# Reading a Binder Against the CheW Surface

The surface that the binder covers on its target, the chemotaxis protein CheW from Novosphingopyxis, is largely nonpolar. A loop supplies the target's Val32, Pro33, Ile34, Pro35 and Ala36, and neighboring strands add Met44, Ala46, Val51 and Thr53. Polar and charged points lie around them: Glu30, Arg40, Arg50 and His82. CheW is an adaptor that links chemoreceptors to the kinase CheA.

Everything here, structures and outcomes alike, is computed by a model that judges the interface; nothing has been measured.

Target sequence: MRDLYLVAHIAGTQVAICTQEVESVVSVGEVVPIPAAPRRVAGMFALRSRVVTLIDPTWMVTGKHSRAEEGATAIVAEVGGHVYGFIAEAVEDVVTIPTDWIREAGGIASGWSDLAVGVATMEDRTLLVVRLENFITAPRRLAA

The binder is a 67-residue helical miniprotein. Each variant is compared with the incumbent, the best design so far, and replaces it only if predicted to bind better.

Starting binder, the first incumbent: PPRTEEELVRDFAELLRRYGRDLAELAEELAGDPELFEFILEEARRYPDVYGASFRRALEEARRRQA

Computed backbone of the complex, before any changes:
Amino acid sequence: MRDLYLVAHIAGTQVAICTQEVESVVSVGEVVPIPAAPRRVAGMFALRSRVVTLIDPTWMVTGKHSRAEEGATAIVAEVGGHVYGFIAEAVEDVVTIPTDWIREAGGIASGWSDLAVGVATMEDRTLLVVRLENFITAPRRLAA
Amino acid sequence: PPRTEEELVRDFAELLRRYGRDLAELAEELAGDPELFEFILEEARRYPDVYGASFRRALEEARRRQA
């Protein structure tokens, strides 16, 4: 079992993402809007030999868009055979979080209720444990 | 010679800047660039959760008119 988590900032919240979900962290190039796309979709960008669909998790949480522009930080992951980038305000570090420090996500803040899967209590801070696939697959009450 | 995906995305961005206000007009302008049109149409078919139904429909209609 892997206990390694990437710590990032999304929607003003410190989140932890299992490193097994993460392919890479990149600075995005030119972001091209996708016409008529769902609001969670910020657009697309080219990453070497691939086109990456860019997702705005802040919109999923708050109903307000992040700045999805060239130079933004994105966490790249494959979900369901498709490559996505997830905009993060910042990416900090990889930390070890033992499984027994993670509690199930009962009573999570309303914007995160369908996205977070747990809460990790570290010695000096609390992290929301999220799965990136939830930004793609979960029904979004805020994402019409 | 065939364009790279980066070049295709850049060319799409240019069309959006010029024609992005009307999905049908955009789809017709895309149809005027077969390589870019096929690239965008394939992406729209591959990622139905990303590309809205109205844009996909406009692309499919433009393709039909070419045939």
């Amino acid at each position: 079992m892997r206990d390694l988590y990437l710590v990032a900032h999304i929607a003003g919240t410190q989140v932890a993402i299992c490193t097994q979900e993460v392919e890479s962290v990149v600075s995005v190039g030119e972001v091209v809007p996708i016409p008529a796309a769902p609001r969670r979709v910020a657009g697309m960008f080219a990453l070497r030999s691939r086109v990456v669909t860019l997702i705005d998790p802040t919109w999923m949480v708050t109903g307000k868009h992040s700045r999805a522009e060239e130079g933004a930080t994105a966490i790249v992951a494959e979900v369901g055979g498709h490559v996505y980038g997830f905009i993060a305000e910042a990416v900090e570090d990889v930390v070890t979080i033992p499984t027994d420090w993670i509690r199930e996500a009962g009573g999570i803040a309303s914007g995160w209720s369908d996205l977070a899967v747990g809460v990790a209590t570290m010695e000096d801070r609390t992290l929301l444990v999220v799965r990136l696939e939830n930004f793609i697959t979960a029904p979004r009450r805020l994402a019409a | 010679p065939p364009r790279t995906e980066e070049e295709l995305v850049r060319d799409f961005a240019e069309l959006l800047r010029r024609y992005g206000r009307d999905l049908a007009e955009l789809a017709e302008e895309l149809a005027g660039d077969p390589e870019l049109f096929e690239f965008i149409l394939e992406e729209a078919r591959r990622y139905p959760d990303v590309y809205g139904a109205s844009f996909r429909r406009a692309l499919e209609e433009a393709r039909r008119r070419q045939a």

## E25R

Q: What is the expected affinity change for the E25R variant?

A: A decrease, so the incumbent stays. Glu25, on the binder's second helix, has no steady target contact, and the model cannot place Arg25 reliably. The mutation reverses a charge, but the contacts do not explain the loss.

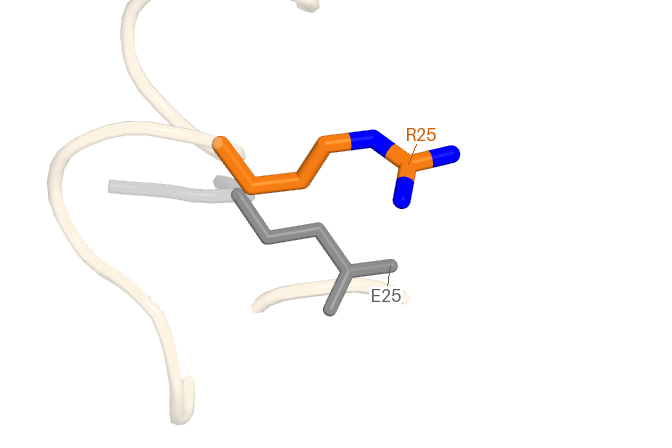
Close-up of E25R, with the old side chain gray and the new one orange; no target residue is close enough to be drawn. The close-ups each come from a single predicted structure, whose polar contacts are dashed; the text counts only contacts that most of the models share.

## Y51R

Q: Which direction does binding move with Y51R?

A: Downward, by prediction, and the incumbent is kept. The binder's Tyr51, in a loop, lies against the target's Ile34 and Met44. Arg51 has no dependable modelled position. A likely reason is that a charged side chain suits these nonpolar neighbors less well than an aromatic one.

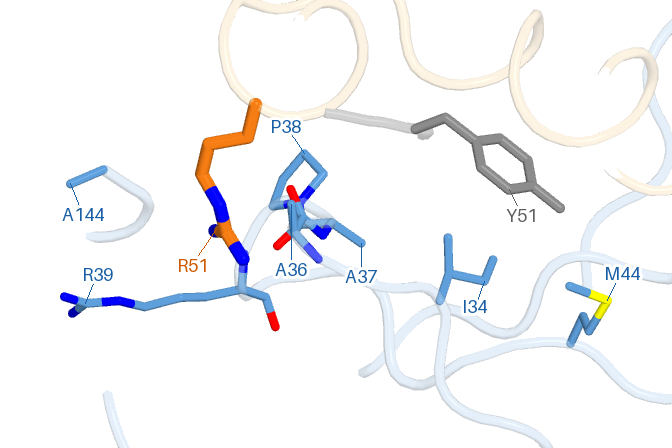
Y51R laid onto the earlier design's pose, near target residues Ile34, Pro38 and Met44.

## L23F

Q: Classify the L23F variant as affinity-enhancing, affinity-reducing, or neutral toward the target.

A: Affinity-reducing, the model predicts; the incumbent remains. Leu23, on the binder's second helix, makes only slight contact with the target's Pro35 and Ala36. Phe23 is larger and also nonpolar, yet its placement is uncertain, so the contacts leave the result unexplained.

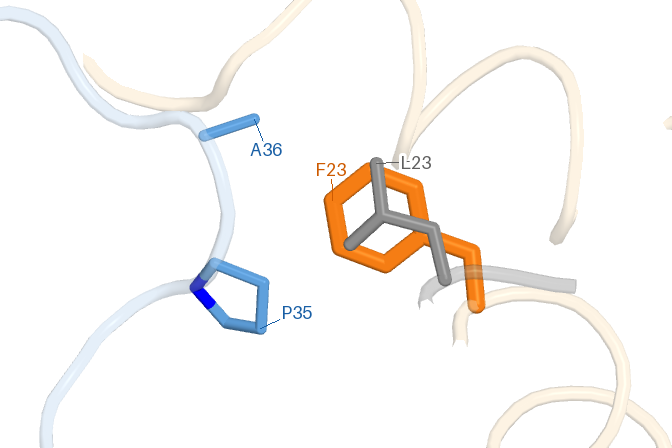
Close-up of L23F beside target residues Pro35 and Ala36.

## R10V and D49I

Q: Might the R10V, D49I variant be expected to bind the target more poorly?

A: Yes, poorer binding is expected, and the incumbent holds. Arg10, on the binder's first helix, has no steady contact, while the backbone of loop residue Asp49 hydrogen-bonds to the target's Arg40. Neither new side chain is placed with confidence. The contacts do not show which mutation matters, or why.

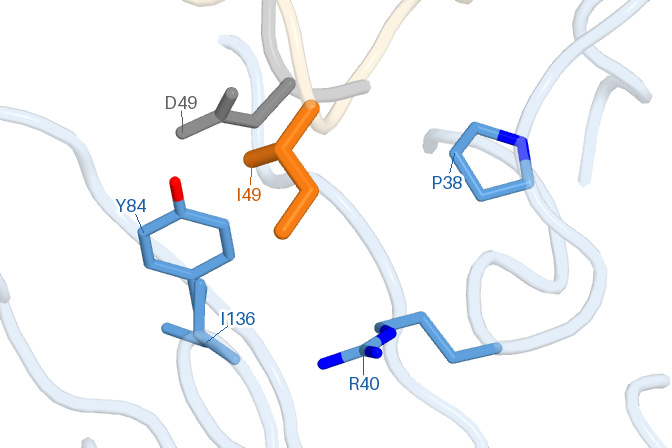
Close-up of D49I near target residues Pro38, Arg40, Tyr84 and Ile136.

## F12E and R17S

Q: I was wondering whether you might tell me if the F12E, R17S change makes this binder a weaker binder of the target.

A: Yes, a weaker binder, by prediction; the incumbent stays. Both positions are on the binder's first helix. Phe12 lies against the target's Val32, Pro35 and Met44, and Arg17 forms a salt bridge with its Glu30. Neither replacement has a trustworthy pose. Plausibly, Glu12 puts charge against a nonpolar patch while Ser17 cannot form a salt bridge, but the two effects are not separated.

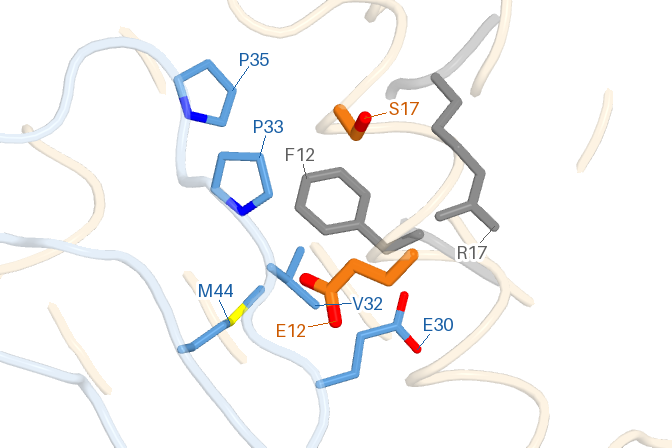
Close-up of F12E and R17S near target residues Glu30, Val32, Pro33, Pro35 and Met44.

## D49N and F55Q

Q: What is the expected affinity change for the D49N, F55Q variant?

A: A decrease, leaving the incumbent in place. Asp49 offers its backbone hydrogen bond to the target's Arg40, and Phe55, on the binder's fourth helix, rests on the target's Pro35. The new contacts are unresolved. Losing the aromatic ring beside Pro35 may contribute, though D49N could share the blame.

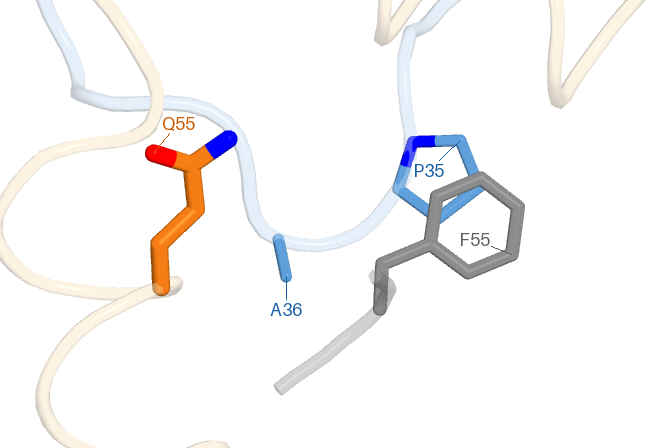
F55Q laid onto the earlier design's pose, near target residues Pro35 and Ala36.

## E5H and D49Q

Q: Which direction does binding move with E5H and D49Q together?

A: Nowhere; it is predicted to stay about flat, and the incumbent is retained. Glu5, on the binder's first helix, sits against the target's Arg50 and Val51, and its side chain hydrogen-bonds to the backbone of Val51. Asp49 has its backbone bond to Arg40. With both new side chains poorly resolved, the contacts cannot say whether two effects cancel or neither matters.

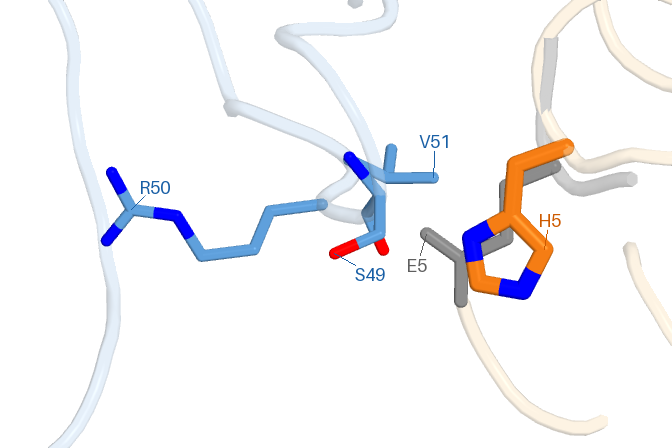
Close-up of E5H near target residues Ser49, Arg50 and Val51.

## E6Y and F12I

Q: Classify the E6Y, F12I variant as affinity-enhancing, affinity-reducing, or neutral toward the target.

A: Affinity-reducing, by prediction; the incumbent is unchanged. Glu6, on the binder's first helix, lies on the target's Ala46, and Phe12 covers Val32, Pro35 and Met44. The model settles on no clear position for either replacement. Ile12 keeps the nonpolar character but loses the aromatic ring, a possible cause that E6Y prevents us from isolating.

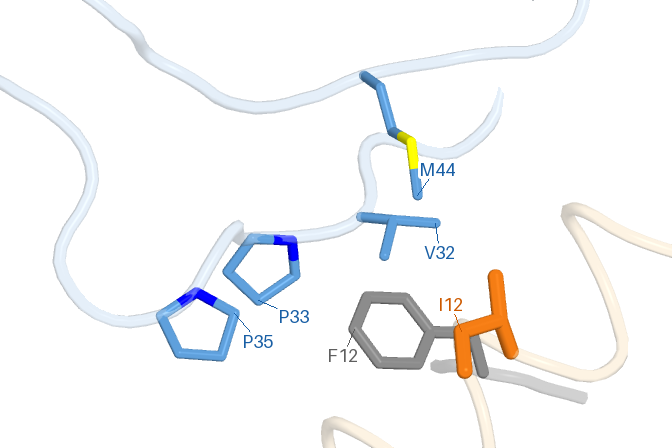
Close-up of F12I near target residues Val32, Pro33, Pro35 and Met44.

## E6K and F55L

Q: Might the E6K, F55L variant be expected to bind the target more poorly?

A: Yes, poorer binding is expected, so the incumbent survives. Glu6 touches the target's Ala46 and Phe55 its Pro35; the replacements cannot be located reliably. Leu55 is nonpolar but not aromatic, which may matter beside proline. E6K, a charge reversal, may matter too.

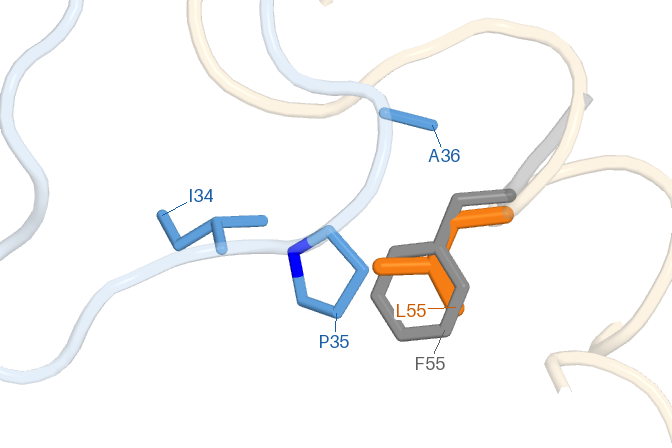
Close-up of F55L near target residues Ile34, Pro35 and Ala36.

## F12L and R46M

Q: I was wondering whether you might tell me if the F12L, R46M change makes this binder a weaker binder of the target.

A: Yes, it is predicted to be weaker, and the incumbent stays. Phe12 contacts the target's Val32, Pro35 and Met44, whereas Arg46, on the binder's third helix, only grazes His82. The new contacts are uncertain. Leu12 again lacks the aromatic ring, a tentative explanation given the accompanying mutation.

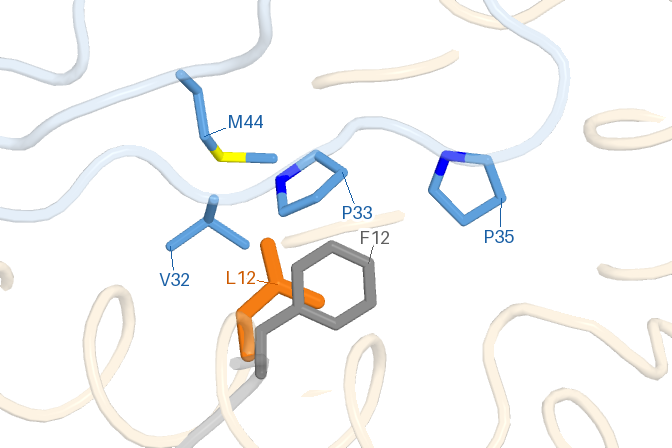
F12L laid onto the earlier design's pose, near target residues Val32, Pro33, Pro35 and Met44.

## L23Y and Y47L

Q: What is the expected affinity change for the L23Y, Y47L variant?

A: A large increase, making this the new incumbent. Leu23 had only slight contact with the target's Pro35 and Ala36; Tyr23 lies firmly against both, and its side chain hydrogen-bonds to Ala36's backbone. In the loop, Leu47 keeps Tyr47's contact with His82. Elsewhere, the binder's Val50 gains Ile34 and Gly52 gains a backbone-to-backbone hydrogen bond with Pro35, while Phe12 loses Val32. Tyr23's added polar contact is a likely contributor, but the pair is untested separately.

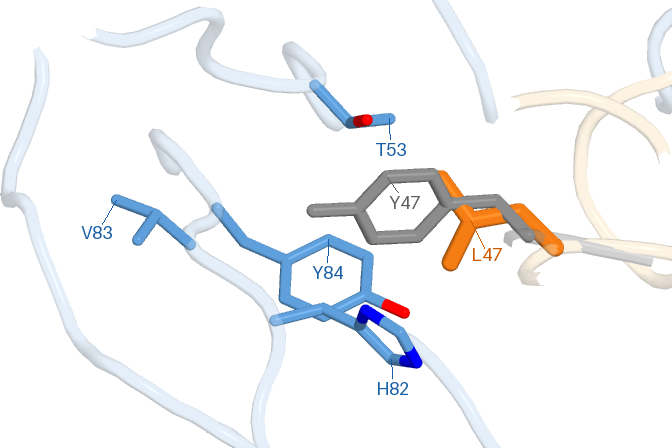
Close-up of Y47L near target residues Thr53, His82, Val83 and Tyr84.

## I40V and G52L

Q: Which direction does binding move with I40V and G52L together?

A: Sharply downward, by prediction; the incumbent with Tyr23 and Leu47 stays. Ile40, on the binder's third helix, has minor contact with the target's Met44. Gly52, in a loop, pairs backbone to backbone with Pro35 and Ala36. Neither new residue is confidently posed. Leucine's bulk may disturb the close approach at Gly52, but I40V is not ruled out.

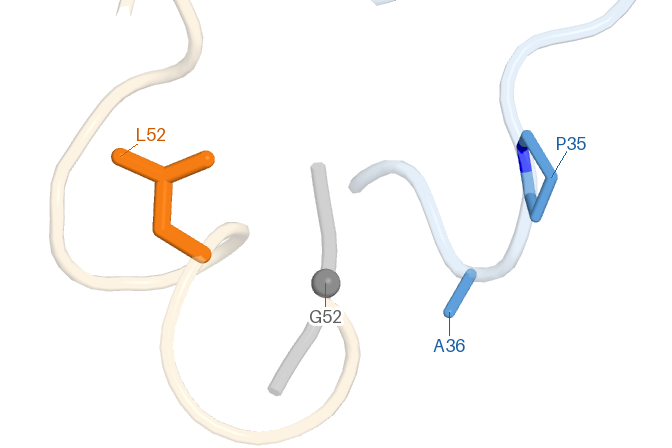
G52L laid onto the earlier design's pose, near target residues Pro35 and Ala36.

## E6V and R46Y

Q: Classify the E6V, R46Y variant as affinity-enhancing, affinity-reducing, or neutral toward the target.

A: Strongly affinity-reducing, the model predicts, so the incumbent remains. Glu6 rests on the target's Ala46, and Arg46 now lies against His82. Both replacements have unclear placements. Since valine should tolerate a nonpolar alanine neighbor, the contacts offer no simple reason.

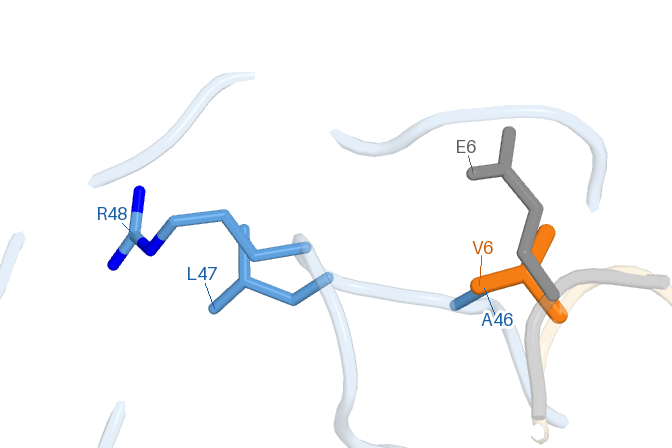
E6V laid onto the earlier design's pose, near target residues Ala46, Leu47 and Arg48.

## Y23F

Q: Might the Y23F variant be expected to bind the target more poorly?

A: Yes, much poorer binding is expected; the incumbent is kept. Tyr23 lies against the target's Pro35 and Ala36 and hydrogen-bonds to Ala36's backbone. Phe23 has no well-defined pose. This lone mutation removes just the hydroxyl group, so losing that hydrogen bond is the likely reason.

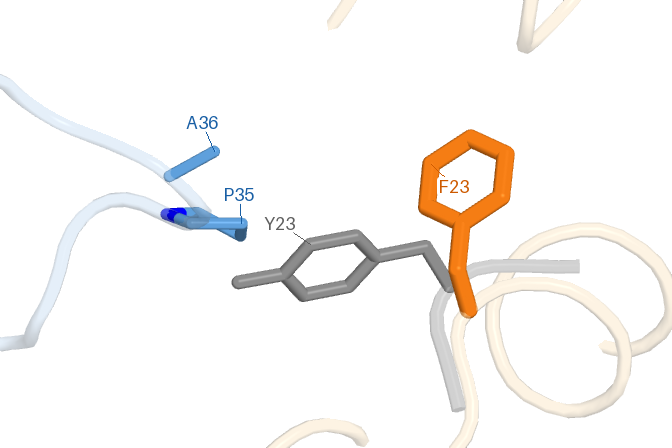
Y23F laid onto the earlier design's pose, near target residues Pro35 and Ala36.

## E25R and D49W

Q: I was wondering whether you might tell me if the E25R, D49W change makes this binder a weaker binder of the target.

A: Not weaker; stronger, by prediction, and it becomes the incumbent. Asp49 had little more than a brush with the target's Pro38. Trp49 reaches Pro38, Arg40, Val41, Tyr84 and Ile136, and hydrogen-bonds to Tyr84. Position 25 still has no steady contact. Elsewhere, the binder's Glu5 loses its hydrogen bond to Val51's backbone and Val9 loses contact with Val51. Tryptophan's broad aromatic surface probably helps, though the pair is not separated.

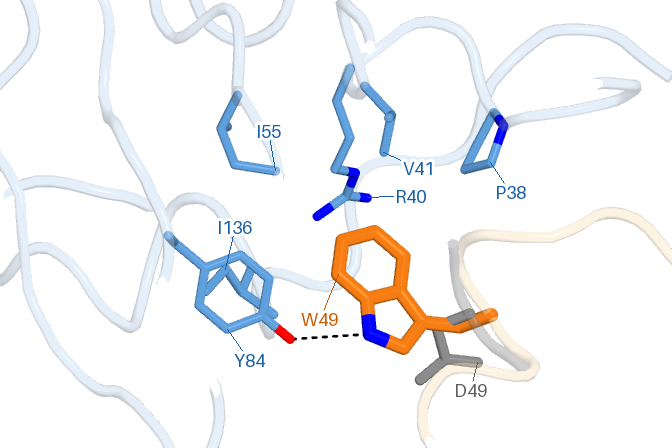
Close-up of D49W near target residues Pro38, Arg40, Val41, Ile55, Tyr84 and Ile136.

## E6R and L47Y

Q: What is the expected affinity change for the E6R, L47Y variant?

A: A large decrease, so the incumbent with Arg25 and Trp49 stays. Arg6 keeps only a trace of Glu6's contact with the target's Ala46. Tyr47, the starting residue restored, still lies against His82, as Leu47 did. These small differences do not fully explain so large a drop.

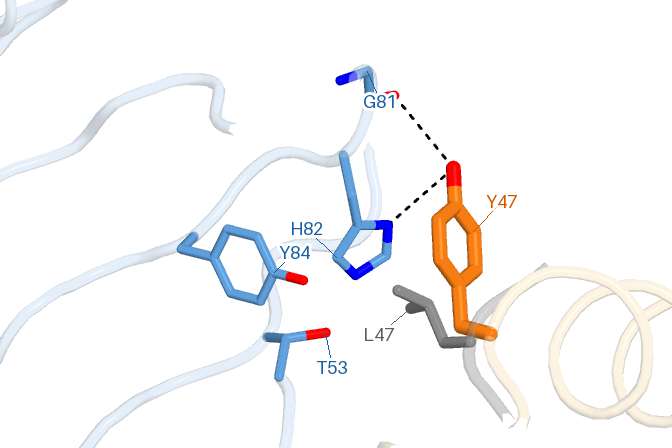
Close-up of L47Y near target residues Thr53, Gly81, His82 and Tyr84.

## E5M

Q: Which direction does binding move with E5M?

A: Upward, by prediction, and the variant becomes the incumbent. Glu5 touched the target's Ser49, Arg50 and Val51; Met5 keeps all three and adds Ala46. The binder's Glu43, on its third helix, also gains Val51. Methionine's nonpolar side chain likely suits Ala46 and Val51 better than a charged one.

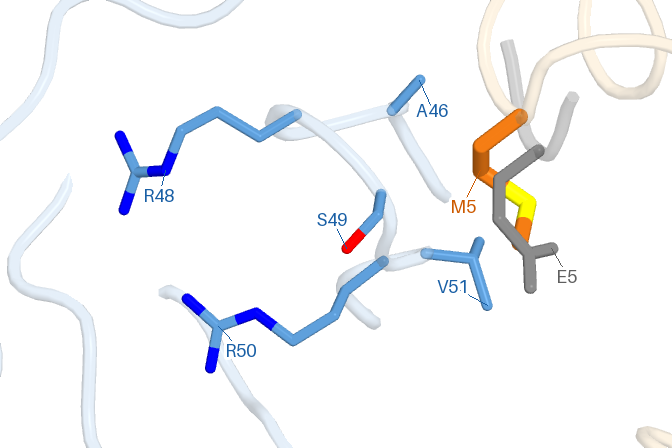
Close-up of E5M near target residues Ala46, Arg48, Ser49, Arg50 and Val51.

## M5E and Y23E

Q: Classify the M5E, Y23E variant as affinity-enhancing, affinity-reducing, or neutral toward the target.

A: Affinity-reducing, by prediction; the incumbent with Met5 stands. Glu5 retains only a light touch on the target's Ser49. Glu23 has no steady contact, giving up Pro35, Ala36 and the hydrogen bond to Ala36's backbone. Gly52 also loses its backbone pairing with Ala36. Charge replacing less polar side chains may explain the drop, with the shares unknown.

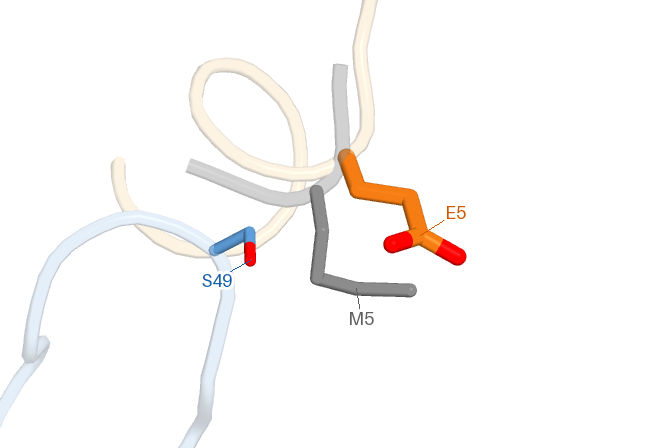
Close-up of M5E, with the old binder laid onto the new pose, near target residue Ser49.

## The overall best design

The E5M variant finishes as the overall best, predicted to bind far better than the start. It carries E5M, L23Y, E25R, Y47L and D49W.

Final binder: PPRTMEELVRDFAELLRRYGRDYARLAEELAGDPELFEFILEEARRLPWVYGASFRRALEEARRRQA

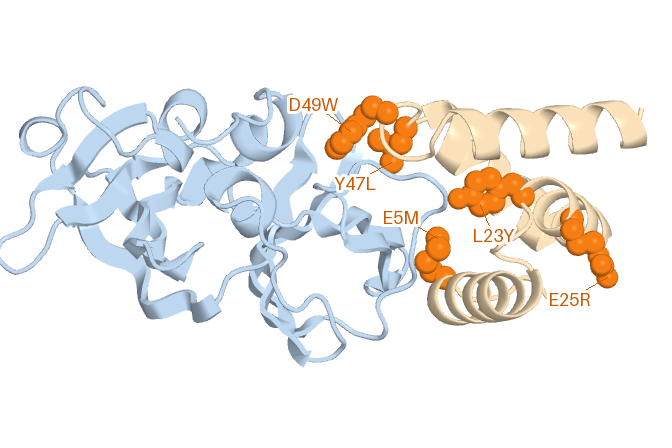
The whole final complex, with the target pale blue, the binder pale orange and the side chains that differ from the start as orange spheres.

## What this target wants from a binder

The predictions favor a tyrosine at binder position 23, where it can both cover the target's Pro35 and Ala36 and hydrogen-bond to Ala36's backbone. Y23F, made alone, is the clearest evidence for the hydroxyl. At position 5 they favor nonpolar methionine over glutamate, also supported by a lone mutation.

At position 49 they favor a broad aromatic side chain, tryptophan, reaching Tyr84 and Ile136, though it arrived with E25R. Arginine at 25 fared worse alone, so it earns no credit. Leucine at 47 is favored only tentatively, having always changed with a partner.

Phe12 and Phe55 are best left aromatic against the proline-rich loop, and Tyr51 is better not made arginine. Keeping Glu6, Arg46 and Gly52 looks prudent, as does keeping Arg17 opposite the target's Glu30; apart from Y51R, the evidence here comes from paired mutations. Above all, avoid putting charge against the nonpolar loop or giving up the hydrogen bond to Ala36.